# Review of a nanobody designed against CutA

An aspartate in a loop of the divalent-cation tolerance protein CutA, from Pseudomonadota, was the one target residue that all three CDRs of the starting nanobody engaged. Structures and binding outcomes alike came from computation, with nothing measured in the lab.

Target sequence: MVEEADEPVFIYTTFATREAAAQVGGQLVEERVAACVNIYPGMVSIYSWEGTLEQAEEVGMLVKTRRARAEEAVAALERLHPYDTPAVLVIPTSGGSDNYRRWIKAMTEPAAEPPAAMEPGSESGPDGP

Starting nanobody: QVQLVESGGGLVQAGGSLRLSCAASGFTFSTAYMAWYRQAPGKQRELVAAITSRDGKIYADFVKGRFTISRGNAKNTVYLQMNSLSVEDTAVYYCATSGPRPDRPDMTYWGQGTQVTVSS

Computed backbone of the complex, before any changes:
Amino acid sequence: MVEEADEPVFIYTTFATREAAAQVGGQLVEERVAACVNIYPGMVSIYSWEGTLEQAEEVGMLVKTRRARAEEAVAALERLHPYDTPAVLVIPTSGGSDNYRRWIKAMTEPAAEPPAAMEPGSESGPDGP
Amino acid sequence: QVQLVESGGGLVQAGGSLRLSCAASGFTFSTAYMAWYRQAPGKQRELVAAITSRDGKIYADFVKGRFTISRGNAKNTVYLQMNSLSVEDTAVYYCATSGPRPDRPDMTYWGQGTQVTVSS
């Protein structure tokens, strides 16, 4: 059984532009609260604002992380998001490939302090997506 | 009406510093997403830095720790402190916002721009 804290979750959010999604998504990966993000342009959003039905183009983003990092990822999204009240919804998973779940865990473990004076090329690469 | 007025541009020697300001009016500033963009001759406009209503800050990769965006909600003003300037930073710098609706996906309102020229 995979530890519950290590189970993958998606976090769904939306942006007005691909540029904004890429900037915020990149930051989440750099902070290691997300293993990766997937960005989906070409979305049409339909919503009501002050009694008027409106339509706009938006960009969807799925954030892939694990349950143990989900609160931190949500907090980072809320802090960095261009909208004051963004859509930020956590979606649990019911399973998945063992190799991919291990990769998500590895990419979302907090970074250790780097060793002093590390030489280039001394580290082996992690398992990839 | 949404209004953004940039100031603080000018001519500066490489290695020098400038502080840009953008005075905003015509919308609720405290909930607004604010950004600085730049456009050099013959190039497309590109994001420099952005700041959210929750003081979240995003910087383009070329900034490399040299610039700092900040906001003064009491003065309805967003700032860009630019340090260690190089000739590659020469551009017109624009203030931008999503406008009066903090959760609306339609952008963008732009200021007139302020010229920054870095001499070698």

Numbering runs sequentially along each chain and follows no antibody scheme. That aspartate, target D84, packed against binder T31 and P102 and formed hydrogen bonds with binder S53, R54 and P102. CDR2 also met the helical target residues R79 and L80, while CDR3 reached strands carrying target W49, E54, A56 and E58. Each candidate was built on, and compared with, the best design so far, called the template.

1. With Y33L/P102I, the binder was expected to bind far less tightly. In the template, Y33 in CDR1 rested against target P82, and P102 in CDR3 lay against target D84, the two backbones sharing a hydrogen bond. The candidate could not be placed reliably. Losing either the aromatic ring or proline's rigidity may have been responsible.

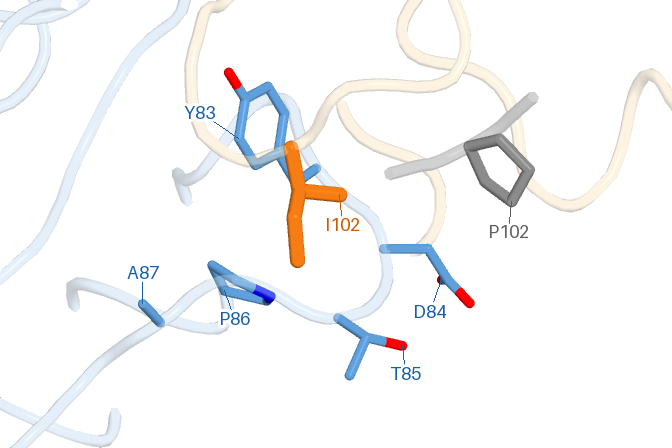
P102I laid onto the earlier design's pose near target Y83, D84, T85, P86 and A87, with the old side chain gray, the new one orange and target residues blue. Dashes in these pictures mark polar contacts in a single prediction; the text counts only contacts that most of the models share.

2. According to the prediction, the P105M variant bound the target worse than the template. The CDR3 proline had nestled against target A16, A56 and E58, whereas methionine lay against target P82 and Y83. The longer, flexible side chain probably fitted the original patch poorly.

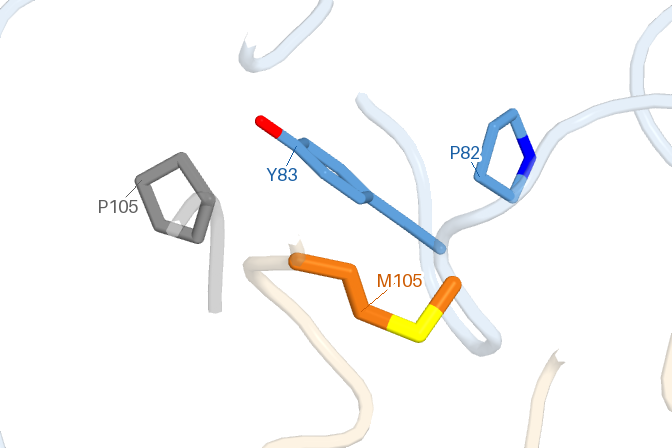
P105M with target P82 and Y83, the old binder laid onto the new pose.

3. R54N was classified by the prediction as strongly affinity-reducing. The CDR2 arginine had leaned on target R79 and hydrogen-bonded to the backbone of target D84. No dependable pose emerged with asparagine, which may be too short to do both jobs.

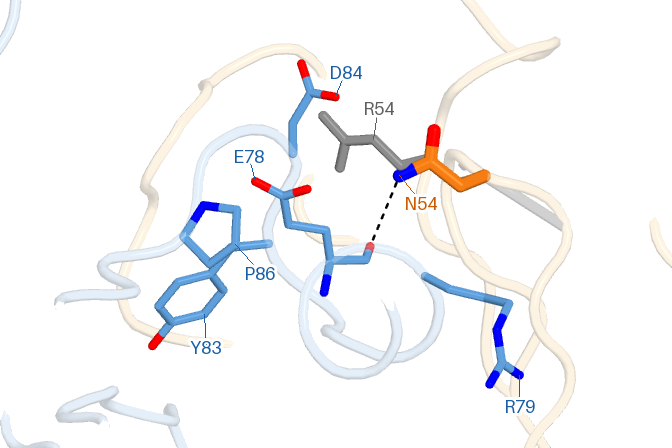
R54N with target E78, R79, Y83, D84 and P86.

4. P102L yielded a binder predicted to grip the target less firmly than the template. Leucine kept the backbone hydrogen bond to target D84, but neither it nor binder T31 still packed against that residue. Binder I58 gained a contact with target V24. Proline's ring seemed to provide a fit that the hydrogen bond alone could not preserve.

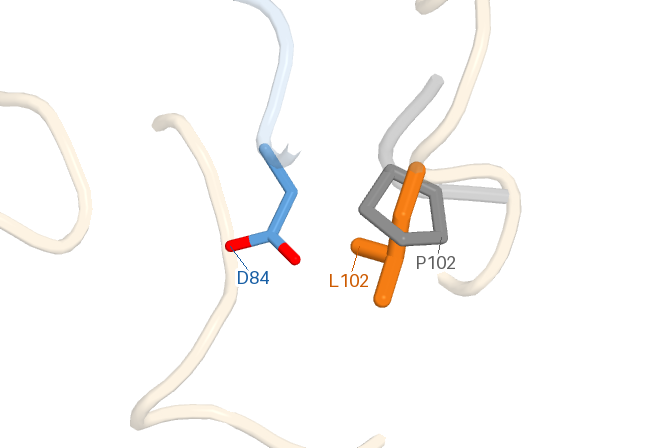
P102L with target D84.

5. Following D103N/M107E, the modelled complex was more stable, and this candidate became the template. Binder D103 had only grazed target W49, Y83 and T85. N103 hydrogen-bonded to the backbone of target D84 and T85 and packed against T85, while binder position 107 had no lasting contact before or after. An amide can donate hydrogen bonds and avoids placing a negative charge near target D84. That offered a plausible explanation, although neither change was tried alone.

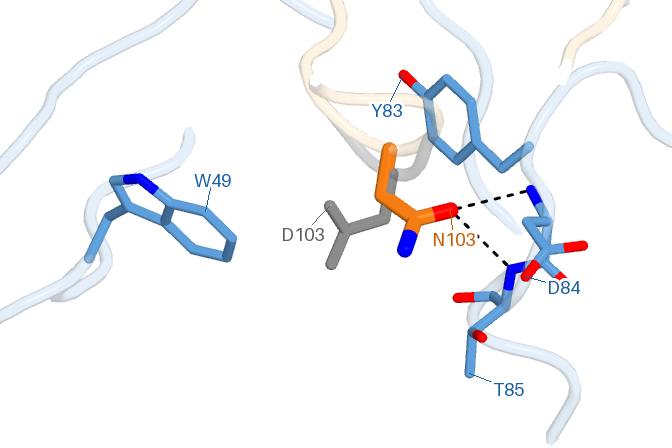
D103N with target W49, Y83, D84 and T85.

6. Introducing G56E into the binder sharply decreased its predicted affinity. The CDR2 glycine had only brushed target R79 and L80, yet with glutamate the binder found no convincing placement. The position may lack room for a side chain, or need a backbone shape that glycine adopts most easily.

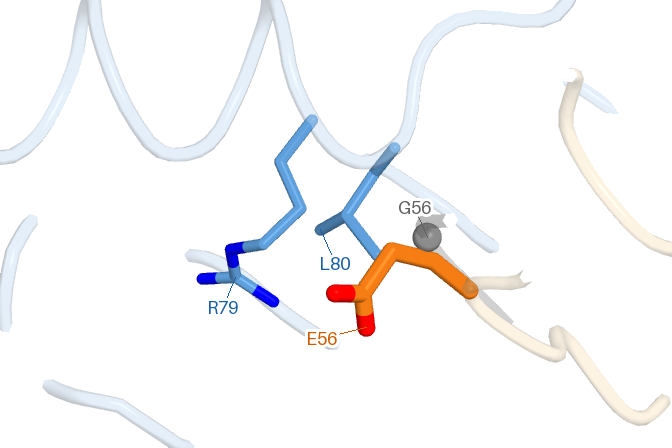
G56E with target R79 and L80.

7. With K57Y, the binder was expected to bind less tightly. Lysine and tyrosine both merely skimmed target L80, so the differences lay elsewhere. Binder T31 lost its packing against target D84, binder R54 its packing against target R79, and binder N103 its hydrogen bond to D84. A new backbone bond joined binder P102 to target T85. The bulky ring may have shifted how the loops sat.

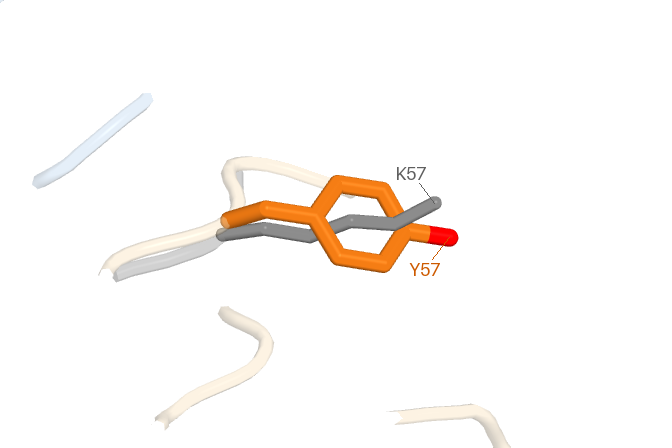
K57Y, with no target residue close enough to be drawn.

8. The T52E variant was predicted to bind far worse than the template. This CDR2 threonine had hydrogen-bonded to the backbone of target R79 and rested against target L80. Glutamate is longer and lacks the hydroxyl donor, which may be why the complex could not be modelled with confidence.

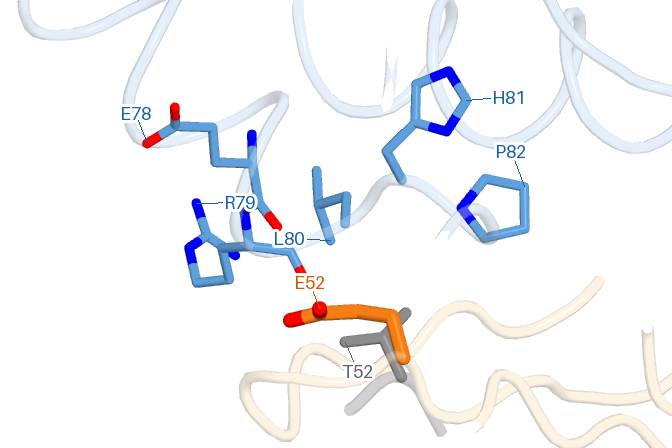
T52E with target E78, R79, L80, H81 and P82.

9. For G56N, the computed classification was strongly affinity-reducing. Glycine's light touch on target R79 and L80 again gave way to an uncertain pose. Because asparagine is neutral, glutamate's charge was unlikely to be the whole problem at this position.

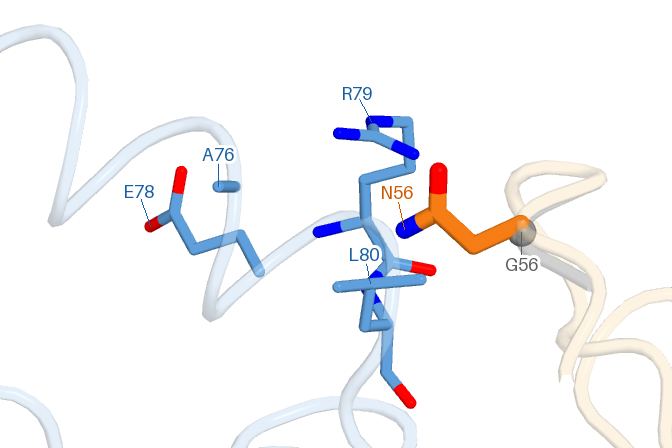
G56N laid onto the earlier design's pose, with target A76, E78, R79 and L80.

10. R101Y/R104P yielded a binder with a weaker predicted grip than the template's. Binder R101 had packed against target W49 and formed a salt bridge with target E54, whereas tyrosine only grazed target E50. Binder R104 had lightly touched target Y47 and E54, and proline made no lasting contact. Binder T31 and S53 also lost their hold on target D84, while binder I58 picked up target V24. Removing both positive charges near target E54 was a likely cost, but the changes could not be separated.

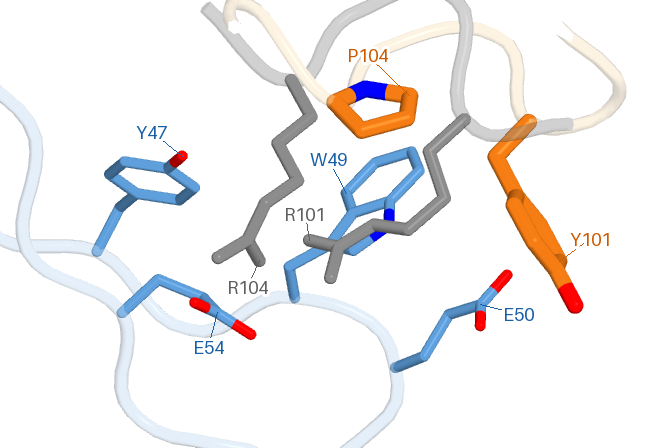
R101Y and R104P with target Y47, W49, E50 and E54.

11. Following R54T, the complex was predicted to be much less stable. No trustworthy pose replaced the one in which arginine spanned target R79 and the D84 backbone. Threonine, like asparagine, is short and neutral, suggesting that this position needed reach, positive charge or both.

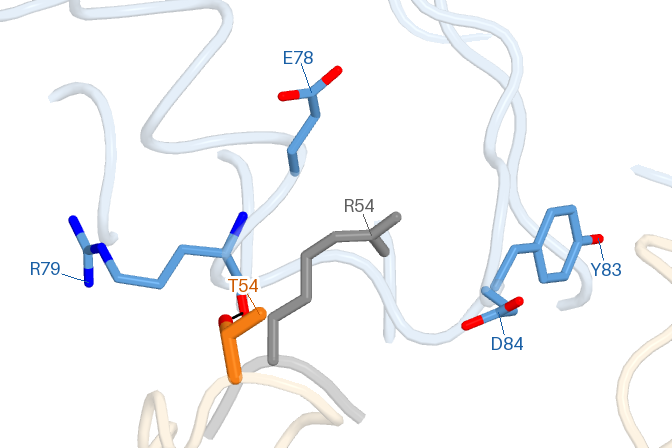
R54T with target E78, R79, Y83 and D84.

12. Introducing N103L/T108A greatly decreased the computed affinity and left the binder's placement unresolved. Leucine's side chain cannot make the hydrogen bonds that N103 had formed with the backbone of target D84 and T85. Binder T108 had no persistent target contact, so N103L was the likelier cause, though an effect of T108A on loop shape remained possible.

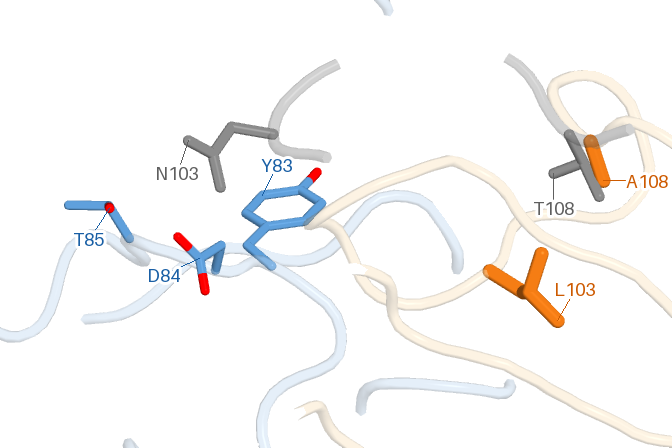
N103L and T108A laid onto the earlier design's pose, with target Y83, D84 and T85.

13. With D106G, the binder was expected to bind more tightly, and this candidate became the template. The aspartate had only brushed target Q55 and A56, and glycine made no regular contact. Around it, CDR3 rearranged: R104 took over from R101 in packing against target W49, and P105 gave up a contact with target Y83. Glycine may have freed the loop to settle, or losing a negative charge may have eased repulsion from the target's acidic strand residues.

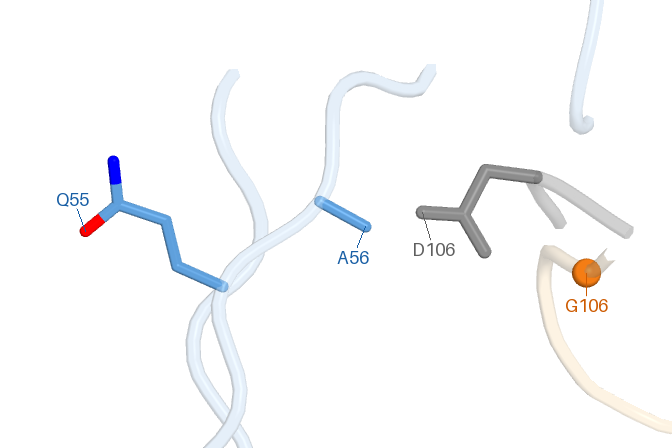
D106G with target Q55 and A56.

14. According to the prediction, the G56V variant bound far worse than the template. Replacing the glycine beside target R79 and L80 once more left no credible pose. Charged, polar and hydrophobic side chains had fared alike, pointing to a limit of space or backbone geometry.

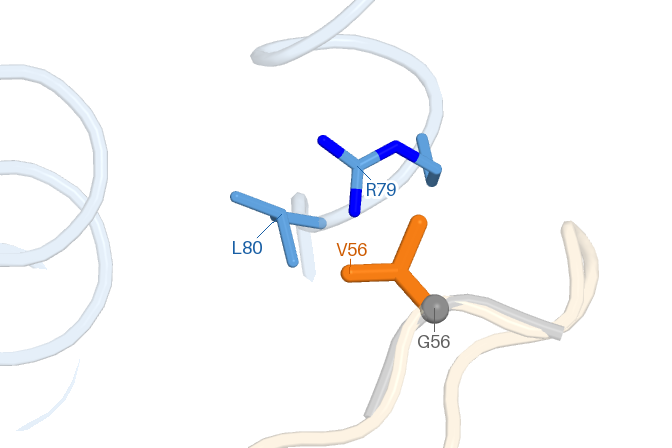
G56V laid onto the earlier design's pose, with target R79 and L80.

15. R104L/P105D was classified as affinity-reducing in the prediction. In this template, R104 packed against target Y47 and W49 and formed a salt bridge with target E54. Leucine kept the aromatic contacts but lost the bridge. Binder D105 scarcely reached target A16, where proline had fitted against A16, A56 and E58. Either loss could have mattered, as could repulsion between the new aspartate and target E58.

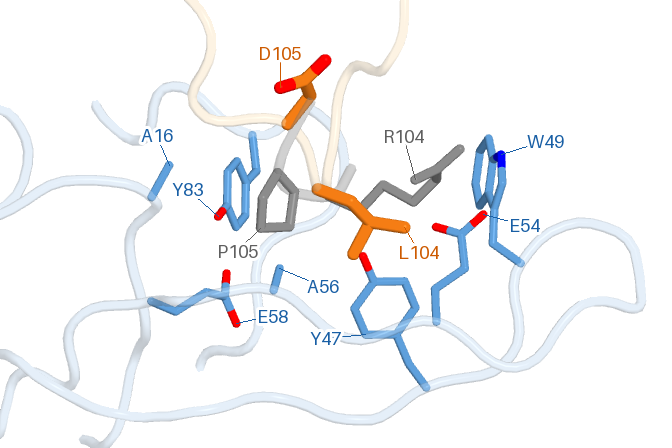
R104L and P105D with target A16, Y47, W49, E54, A56, E58 and Y83.

16. K57N/R104F yielded a binder modelled as gripping less firmly than the template. Binder position 57 stayed in marginal contact with target L80. F104 kept the packing against target Y47 but lost target W49 and the E54 salt bridge. Binder R101 and P102 now met W49, and P102 gained a backbone bond to target T85. However, binder N103 lost its hydrogen bonds to target D84 and T85, and binder T31 came away from D84. The ring seemed an incomplete substitute for arginine, though K57N may have contributed.

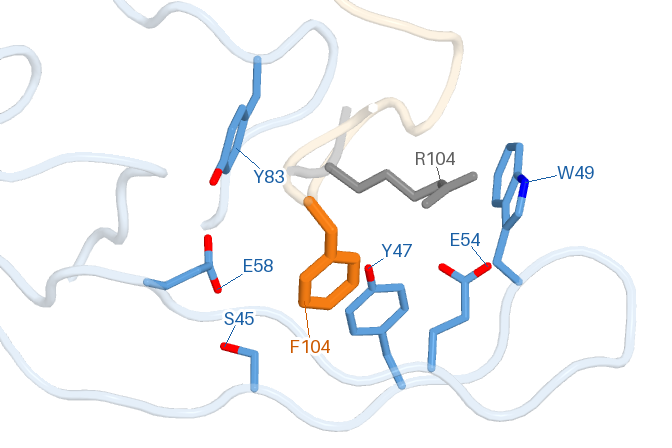
R104F with target S45, Y47, W49, E54, E58 and Y83.

The best design was candidate 13, carrying D103N/D106G/M107E. It was predicted to bind better than the starting nanobody, with moderate confidence in the modelled interface.

Final nanobody: QVQLVESGGGLVQAGGSLRLSCAASGFTFSTAYMAWYRQAPGKQRELVAAITSRDGKIYADFVKGRFTISRGNAKNTVYLQMNSLSVEDTAVYYCATSGPRPNRPGETYWGQGTQVTVSS

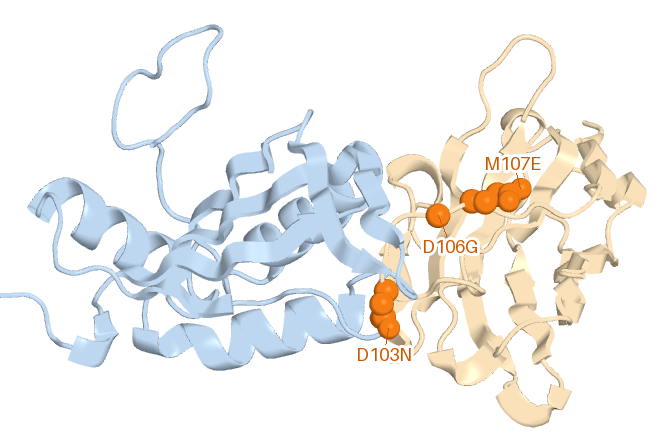
The whole final complex, with the target pale blue, the binder pale orange and the side chains that differ from the start as orange spheres.

The predictions favored a binder that surrounded target D84 and hydrogen-bonded to the backbone of its loop. That meant T31 for packing, a hydroxyl at S53, a long, positive side chain at R54, proline at 102 and a neutral amide at N103. Nearby, binder Y33 covered target P82, the small hydroxyl side chain of binder T52 met target R79 and L80, and binder L47 and I58 rested against target Q23. Along the strands, the favored design used arginine at 104 to pack against target Y47 and W49 while pairing with E54, followed by a compact proline at 105 and glycine at 106.

Among single changes, the predictions most strongly disfavored adding a side chain at binder G56, shortening R54 and putting glutamate at 52. They also disfavored tyrosine at 57 and larger hydrophobic residues in place of the prolines at 102 and 105. Paired changes suggested, less directly, keeping the hydrogen bonds of binder N103 and a positive charge facing target E54.